Design review: a nanobody against a Prochlorococcus nuclease

Target nuclease: MNKFFTKILILLASLFWFHSGVDAAEILQVTSSSVLLIGDHNRTYTVKLACTEITPDLEEESLKWLKKQLPRHTKVNLKPKGSVNGVLVAKVIPFDSEIDITEKYINEGLATNKC

Starting nanobody, numbered sequentially rather than by an antibody scheme: ELQLVESGGGLVQAGGSLTVSCAASGFTDYLFFEGWSRQAPGKERELVAPITSSGRTDYEDTVKGRFTISRDNAKNTLYLQMNSLKPEDTAMYYCARWVLRGSLQDYWGQGTQVTVSG

The predicted pose of the binder on its target:
Amino acid sequence: MNKFFTKILILLASLFWFHSGVDAAEILQVTSSSVLLIGDHNRTYTVKLACTEITPDLEEESLKWLKKQLPRHTKVNLKPKGSVNGVLVAKVIPFDSEIDITEKYINEGLATNKC
Amino acid sequence: ELQLVESGGGLVQAGGSLTVSCAASGFTDYLFFEGWSRQAPGKERELVAPITSSGRTDYEDTVKGRFTISRDNAKNTLYLQMNSLKPEDTAMYYCARWVLRGSLQDYWGQGTQVTVSG
């Protein structure tokens, strides 16, 4: 078993015979300070950030910041937490940083953890 | 037609182990994720052990290292192995599935009671 080969599989996602456990989920659009449109294989769906309460009066600033963090085609890992009114609620973790976007939000002073 | 049936709950001593099972039938839609939630008296339902259709898991911190979710695809059965049980793990345990049927829809079993006495 070769962990180097396992990491190459992740980095070489263009080789279609090798798959991660998440089928290349990616950001299509940041629609609000806490809501994303996600592309996953040939499916499109809305994700609300789990455990994220945006600091009051900071919606516009938070939206601008989130768009900068999650440009279109950013690859992400989704960790589902449930749903609300047919909308997936999940933690969103970009592949490059491996840091939950909500943790980055909190560190910027733009959000609080609300779980 | 669509059914999730939990079983295996019961009374167990603190420090003990228990496995609960969830048999699914009648599901043909795309499975987004499934998992185990629990609800203790007076508390909100908490998703403690989700598993995606591809098998990725993400345990709540309060159960990580003690609980293990697994799936037997041949039997269409989801399991939760619970080790090192504590009185605060006492709850009704529900399995649930999130599927795409037009929109995202969730389906729940009736639950199985787990009681941990200390």
């Amino acid at each position: 078993m070769n962990k180097f080969f396992t990491k190459i599989l992740i980095l070489l996602a263009s080789l279609f015979w090798f798959h991660s456990g998440v089928d290349a989920a990616e950001i299509l659009q940041v629609t609000s300070s806490s809501v994303l449109l996600i592309g996953d294989h040939n499916r499109t769906y809305t994700v609300k950030l789990a455990c994220t309460e945006i600091t009051p009066d900071l919606e516009e600033e938070s939206l601008k910041w989130l768009k900068k963090q999650l440009p279109r085609h950013t690859k992400v890992n989704l960790k589902p937490k449930g749903s609300v009114n047919g909308v997936l609620v999940a933690k969103v973790i970009p592949f490059d940083s491996e840091i939950d976007i909500t943790e980055k939000y909190i560190n910027e002073g733009l959000a609080t953890n609300k779980c | 037609e669509l059914q999730l049936v939990e079983s295996g709950g019961g009374l167990v001593q603190a420090g003990g182990s228990l496995t609960v099972s969830c048999a699914a039938s009648g599901f043909t839609d795309y499975l987004f994720f499934e998992g185990w939630s629990r609800q203790a008296p007076g508390k909100e339902r908490e998703l403690v052990a989700p598993i995606t259709s591809s098998g990725r898991t993400d345990y709540e911190d309060t159960v990580k290292g003690r609980f293990t979710i697994s799936r037997d695809n041949a039997k269409n059965t989801l399991y939760l192995q619970m080790n090192s049980l504590k009185p605060e793990d006492t709850a009704m345990y529900y399995c649930a599935r999130w599927v795409l049927r037009g929109s995202l829809q969730d389906y729940w079993g009736q639950g199985t009671q787990v009681t941990v006495s200390g």

All structures and effects on binding here are a prediction model's estimates, plausible perhaps, but not measured.

1. The first trial applies F33I, L104Y and D106N to the starting design, the initial reference. Binder Phe33 in CDR1 rests on target Pro80, Gly82 and Leu88; in CDR3, Leu104 meets target Gly86 and Leu88, and Asp106 grazes target Ser83. Predicted binding is greatly reduced, and the binder cannot be placed reliably. Reshaping both side chains around target Leu88 may spoil the fit, but no change is isolated.

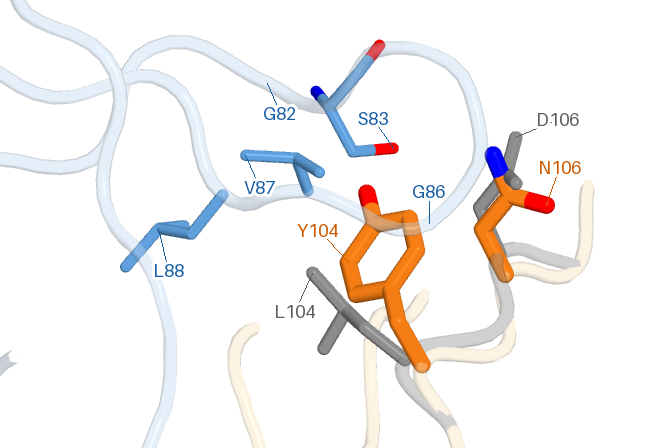
L104Y and D106N overlaid on the reference pose near target Ser83, Gly86 and Leu88, with old side chains gray, new ones orange and target residues blue. These views use one predicted model apiece and draw its polar contacts as dashes; the text goes by what most predictions agree on, which may be fewer bonds.

2. L100Y replaces a CDR3 leucine that only brushes target Arg43. Predicted binding is essentially unchanged, and the reference stays. The tyrosine lies against target Arg43 and Tyr45, but binder Asp58 loses its salt bridge to target Lys79 and binder Leu104 leaves target Gly86. The gains and losses may cancel.

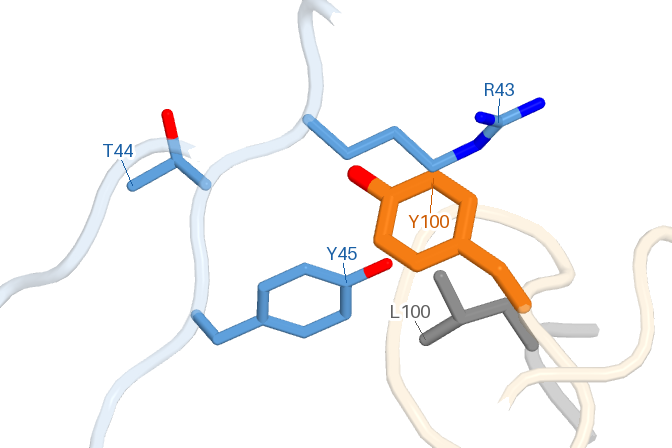
L100Y beside target Arg43, Thr44 and Tyr45.

3. D29F, F32Y and F33Y all fall in CDR1. Binder Asp29 has no lasting contact, Phe32 lies on target Tyr45 and Leu88, and Phe33 covers the patch around target Pro80. The modelled interface deteriorates sharply, leaving no dependable pose. Burying new hydroxyls against largely nonpolar surface could be costly, though D29F may also contribute.

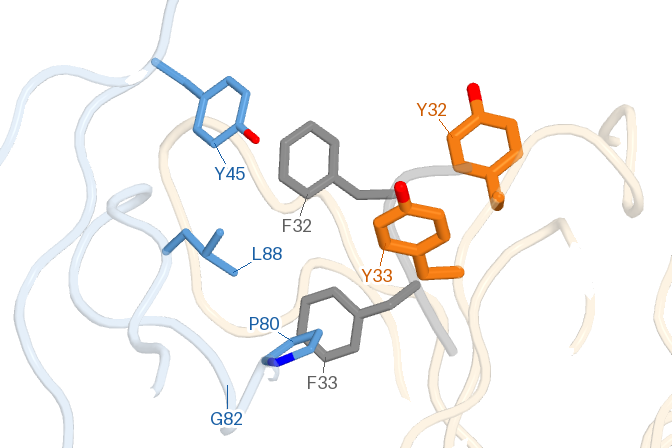
F32Y and F33Y overlaid on the reference pose, with target Tyr45, Pro80 and Leu88.

4. This trial combines F33I, S54H, W98Y and L104Y. Binder Phe33 and Leu104 share target Leu88, binder Ser54 hydrogen-bonds to the backbone of target Gly21, and binder Trp98 lies on target Gly82 while bonding to Ser83. The variant is expected to be a much weaker binder. Its placement is uncertain, and with so many contacts altered the cause cannot be assigned.

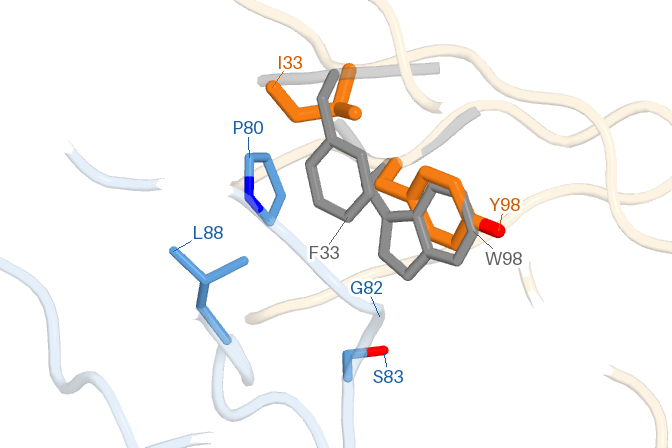
F33I and W98Y overlaid on the reference pose, with target Pro80, Gly82 and Ser83.

5. R56W and D58K in CDR2 accompany L100Y. Binder Asp58 forms salt bridges with target Lys79 and Lys81, while binder Arg56 and Leu100 skim target Asn77 and Arg43, respectively. Predicted binding falls steeply. The new Lys58 finds no steady partner, Trp56 and Tyr100 make only marginal contact, and binder Phe32 leaves target Leu88. Putting a positive charge beside the lysines is the likeliest problem, although it is not tested alone.

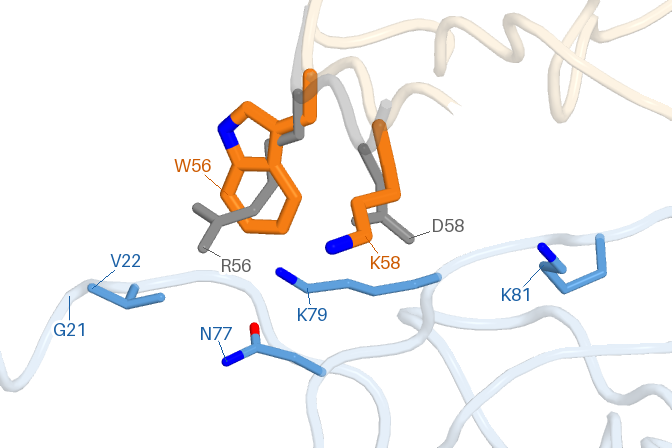
R56W and D58K with target Asn77, Lys79 and Lys81.

6. F32H alone changes the binder ring that sits against target Tyr45 and Leu88. Predicted binding is greatly reduced, and no reliable pose emerges. Histidine is still aromatic but much more polar, which suggests that this spot needs a hydrophobic side chain.

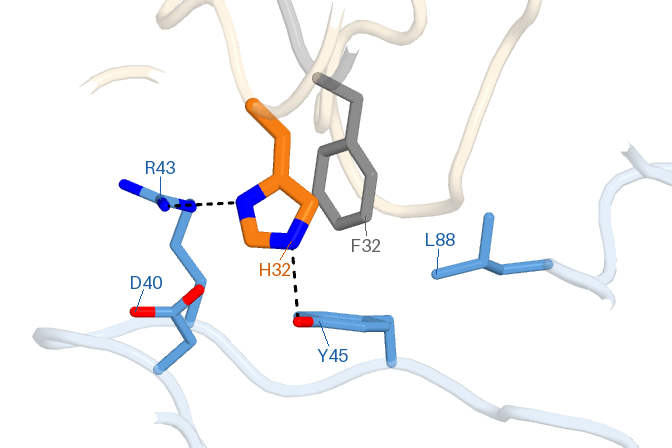
F32H with target Asp40, Arg43, Tyr45 and Leu88.

7. Y30L, F33E and R56V come together. Binder Tyr30 leans on target Arg43, Phe33 covers target Pro80, Gly82 and Leu88, and binder Arg56 just reaches target Asn77. A far weaker binder is expected, with no trustworthy placement. A carboxylate on the nonpolar patch is a plausible cause, alongside the loss of the Tyr30 ring from the binder.

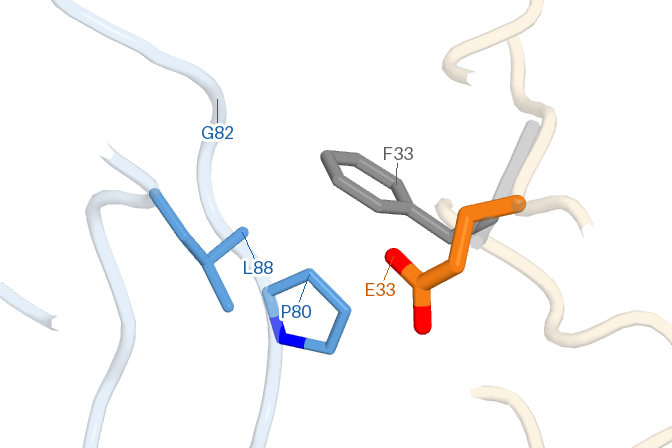
F33E overlaid on the reference pose, with target Pro80, Gly82 and Leu88.

8. G102D gives a side chain to a CDR3 glycine that makes no persistent target contact. Predicted binding is improved, and this variant becomes the reference. The aspartate makes no steady contact either, but binder Leu100 now settles on target Arg43, and binder Leu104 forms a main-chain hydrogen bond with the backbone of target Gly86. Replacing a flexible glycine may favor a loop shape that positions its neighbours better.

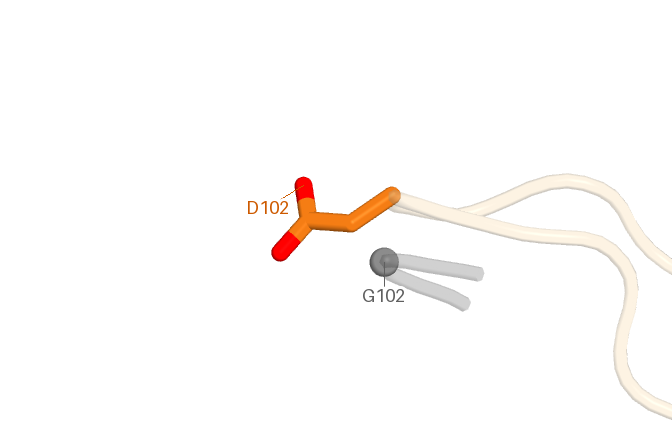
G102D, with no target residue near enough to draw.

9. T52H replaces a CDR2 threonine that rests on target Pro80. The modelled interface deteriorates severely. The histidine hydrogen-bonds to target Asp40 and the binder shifts: CDR1 gains contacts with target Asp40, His41 and Leu78, but binder Phe32 and Phe33 both leave target Leu88, and Phe33 also leaves target Gly82. The bulkier residue appears to gain its bond at the expense of more valuable packing.

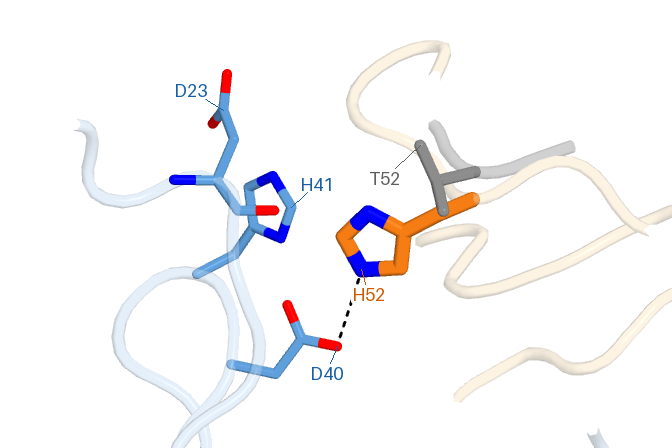
T52H with target Asp23, Asp40 and His41, the reference binder overlaid on the new pose.

10. The changes are Y30L, F33Y, P50L and S103T. Binder Tyr30 and Phe33 lie on target Arg43 and the Pro80 patch, while binder Pro50 and Ser103 lightly touch target Pro80 and Gly86. Predicted binding is much reduced, and the pose is unresolved. Disturbed CDR1 packing would fit trials 3 and 7, but these also mix several changes.

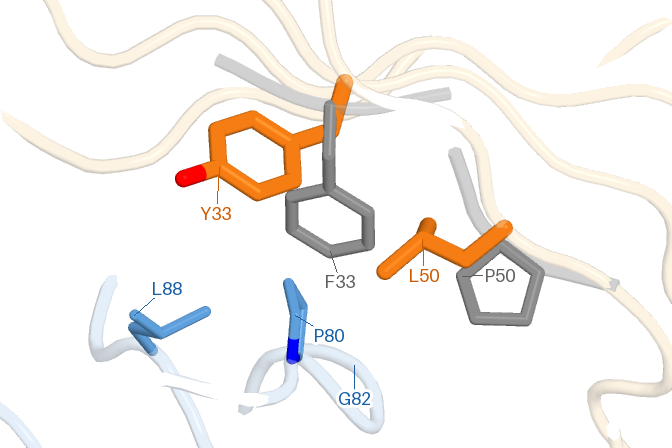
F33Y and P50L overlaid on the reference pose, with target Pro80, Gly82 and Leu88.

11. S103G removes a CDR3 side chain at a position that only grazes target Gly86. The variant is expected to be a weaker binder and is not kept. The glycine has no steady contact, and the backbone bond between binder Leu104 and target Gly86 disappears. Added loop flexibility is a possible reason.

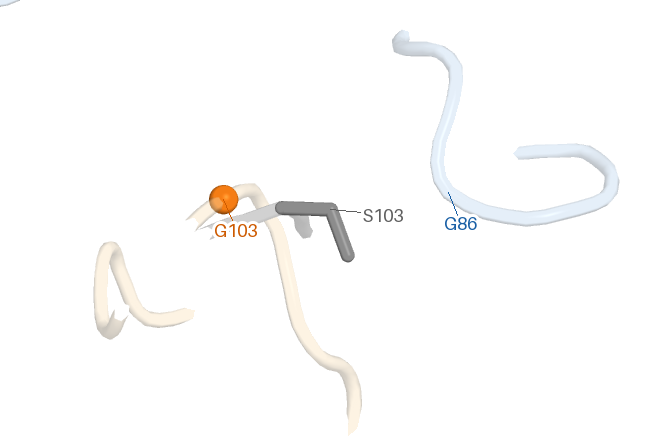
S103G near target Gly86.

12. F32V, P50N and D106S are made together. Binder Phe32 contacts target Tyr45 and Leu88, whereas binder Pro50 and Asp106 hardly reach target Pro80 and Ser83. The modelled interface improves, and all three changes enter the reference. Binder Val32 keeps only target Tyr45, Asn50 hydrogen-bonds to the backbone of target Pro80, and Ser106 has no steady partner. Binder Tyr30 also gains a bond to target Asp40 and contact with His41. The new polar contacts may help; credit cannot be divided, but position 32 evidently can do without a ring.

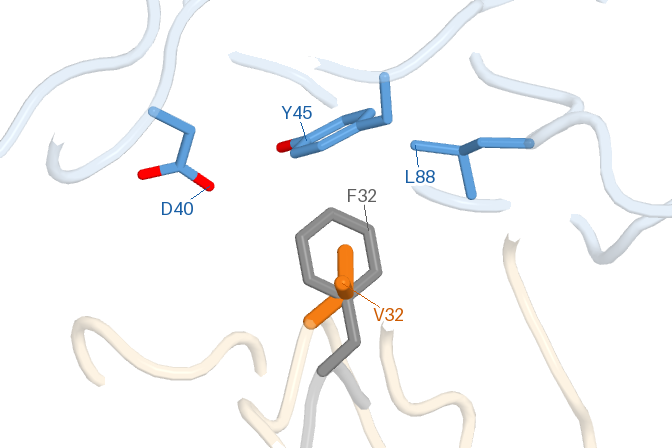
F32V with target Asp40, Tyr45 and Leu88.

13. This trial makes Y30G, F33Y, R56S and L104F. Binder Tyr30 engages target Asp40, His41 and Arg43, binder Phe33 and Leu104 flank target Leu88, and binder Arg56 is peripheral. Predicted binding drops sharply. In a shifted pose, Gly30 scarcely reaches target Arg43, Tyr33 lies on target Leu78 and Pro80, and Phe104 meets target Tyr45 and Leu88. Binder Trp98 loses its bond to target Serine 83. Removing one ring while enlarging other side chains probably pushes the binder out of register.

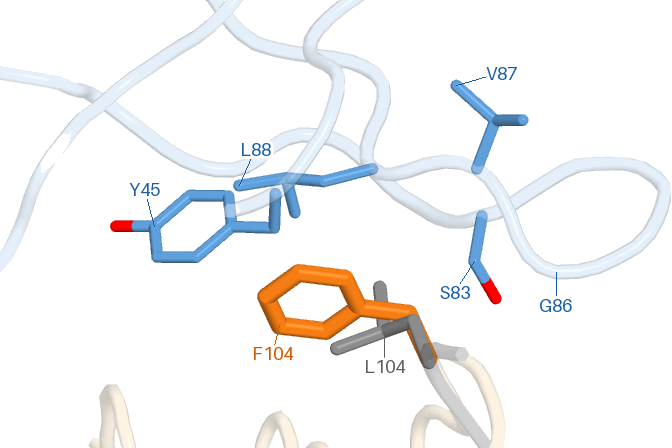
L104F with target Tyr45, Gly86 and Leu88.

14. V32L, N50P, L100Y and S103G are combined. Binder Val32 touches target Tyr45, Asn50 bonds to the backbone of target Pro80, Leu100 lies on target Arg43 and Tyr45, and Ser103 meets target Gly86. A stronger binder is expected, and it becomes the reference. Binder Leu32 keeps target Tyr45, while Tyr100 spans target Arg43 to Tyr45 and bonds to the Thr44 backbone. The binder's hydrogen bonds from positions 50 and 104 are lost, but its Arg56 bonds to the backbone of target Leu78, and its Tyr30 trades target Asp40 for a bond to Arg43. Since L100Y alone is neutral and S103G alone unfavorable on earlier references, their effects may depend on the surrounding residues.

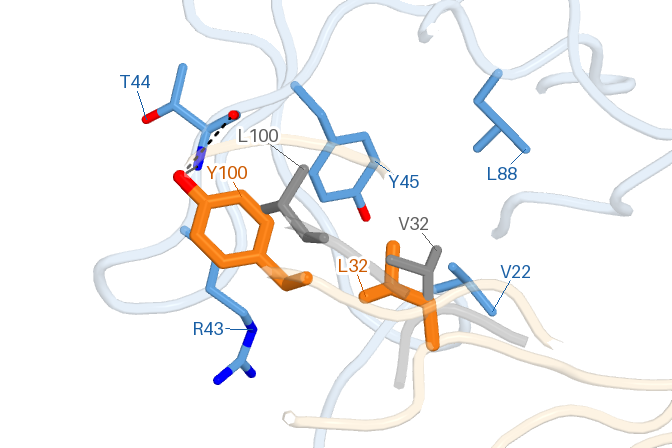
L100Y and V32L with target Arg43, Thr44, Tyr45 and Leu88.

15. The changes are L32W, R56M, Y100K and S106N. Binder Leu32 and Tyr100 share target Tyr45, Arg56 bonds to the backbone of target Leu78, and Ser106 brushes target Ser83. The modelled interface deteriorates greatly, with no credible pose. Tryptophan may be too large here, and lysine may be repelled by target Arg43, but neither is isolated.

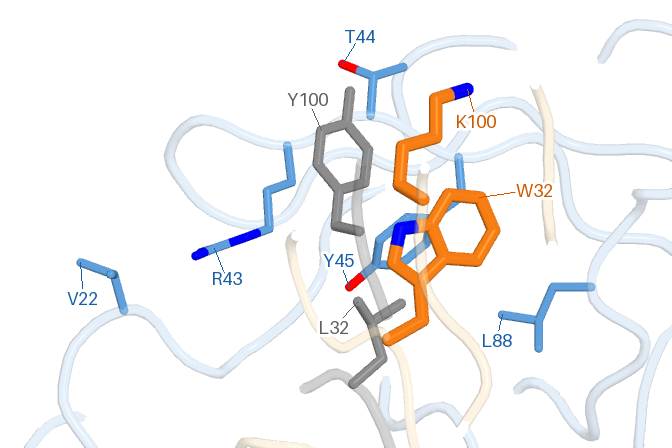
L32W and Y100K with target Arg43, Thr44, Tyr45 and Leu88.

16. T52S, S54D and D58Y in CDR2 join L104D. Binder Thr52 and Ser54 skim target Asp23, Asp58 pairs with target Lys79, and Leu104 covers target Gly86 and Leu88. Predicted binding is greatly reduced, and the binder has no settled position. Removing a salt bridge and putting charge against a leucine are both plausible causes.

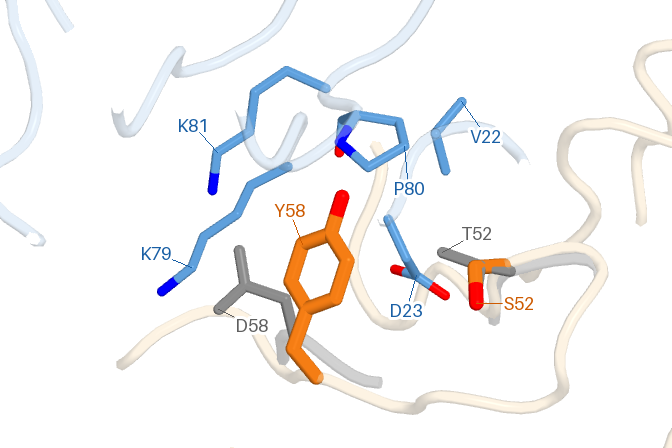
D58Y and T52S overlaid on the reference pose, with target Asp23, Lys79 and Lys81.

17. Y100N shortens the binder residue that lies along target Arg43, Thr44 and Tyr45 and bonds to the Thr44 backbone. The result is expected to be a much weaker binder. Asparagine still touches target Arg43 and Tyr45 and bonds to the latter, but loses Thr44. A small polar amide probably cannot replace the ring's broad nonpolar surface.

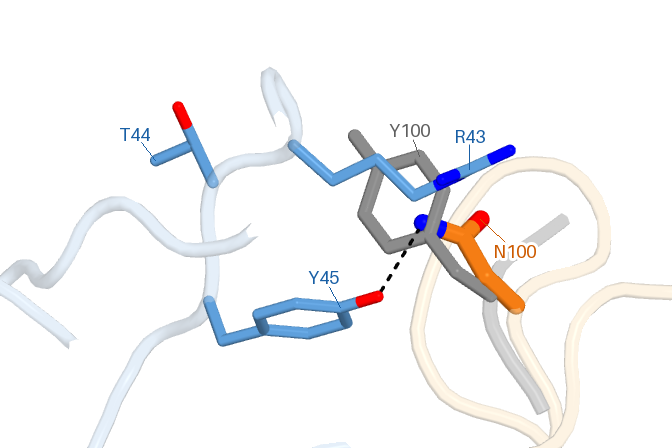
Y100N beside target Arg43, Thr44 and Tyr45.

18. Y100R replaces the same tyrosine, on the same target stretch, with a long cationic side chain. Predicted binding is again greatly reduced. Arginine keeps contact with target Arg43 and Tyr45 and even the Thr44 backbone bond, though it no longer lies against Thr44. Contacts alone hardly explain so large a drop; repulsion from target Arg43 and greater flexibility may.

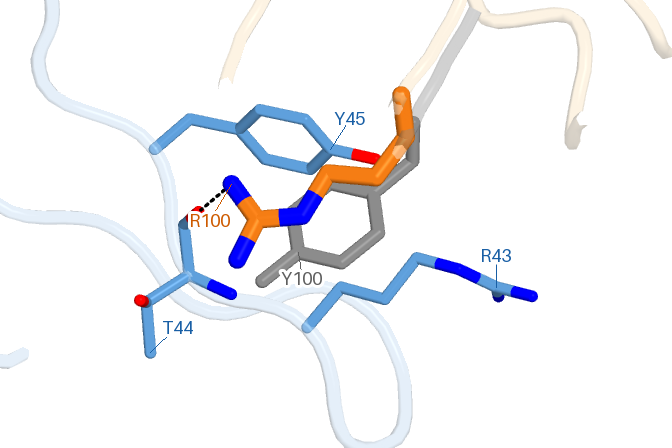
Y100R beside target Arg43, Thr44 and Tyr45.

19. This trial combines F33N, R56K, L104I and S106T. Binder Phe33 rests on target Pro80 and Leu88, Arg56 bonds to target Leu78, Leu104 meets target Gly86 and Leu88, and Ser106 grazes target Ser83. The modelled interface deteriorates severely, and no pose is reliable. F33N is the most drastic change chemically and so the leading suspect, though the milder ones may matter too.

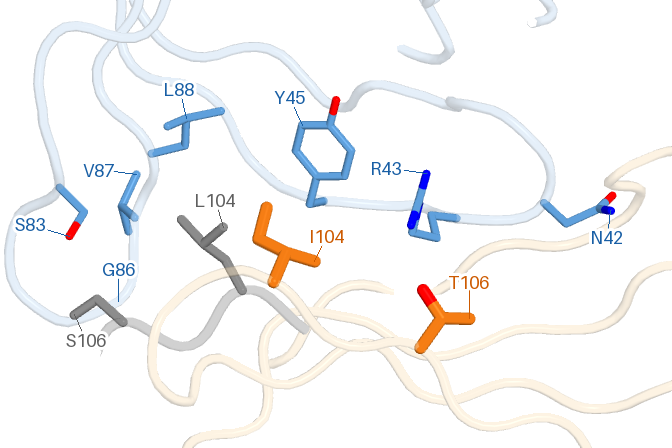
L104I and S106T with target Tyr45, Ser83, Gly86 and Leu88.

The best design overall is that of trial 14, which differs from the start by F32L, L100Y, G102D, S103G and D106S. Its interface is modelled with confidence, and its predicted binding is greatly improved over the start.

Final nanobody: ELQLVESGGGLVQAGGSLTVSCAASGFTDYLLFEGWSRQAPGKERELVAPITSSGRTDYEDTVKGRFTISRDNAKNTLYLQMNSLKPEDTAMYYCARWVYRDGLQSYWGQGTQVTVSG

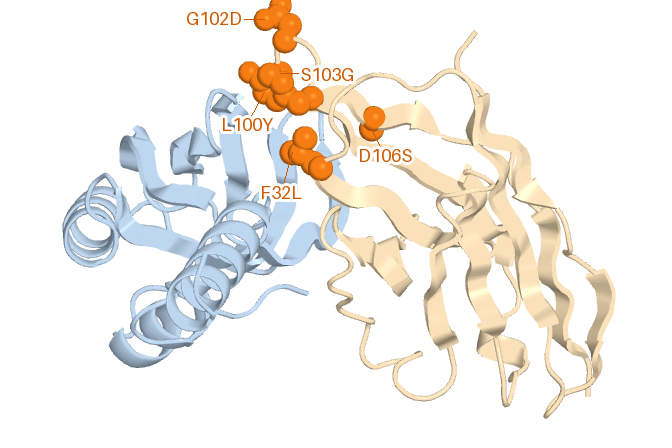
The whole final complex, target pale blue and binder pale orange, with side chains that differ from the start as orange spheres.

The predictions favor hydrophobic cover for target Tyr45, Pro80 and Leu88, supplied by binder positions 32, 33 and 104. Position 32 accepts phenylalanine, valine or leucine, while histidine is strongly disfavored. Phe33 and Leu104 are best kept: every variant replacing either fares far worse, although always with other changes present.

Along target Arg43 to Tyr45, the models favor binder Tyr30 and a sizeable, uncharged residue at 100, tyrosine in the best design and leucine in earlier references. On the Leu78 to Ser83 stretch of the target, they favor acidic binder Asp58 and Glu60 opposite target Lys79 and Lys81, with binder Leu47 against the latter and hydrogen bonds from binder Arg56 and Trp98, though none of these is tested alone. Aspartate is preferred to glycine at binder position 102, apparently through loop shape.

The predictions argue against asparagine or positive charge at binder position 100, histidine at 52 and, less directly, loss of the acid at 58 or polar groups at 33 and 104. They also suggest that a new hydrogen bond is a poor trade if it draws CDR1 away from target Leu88.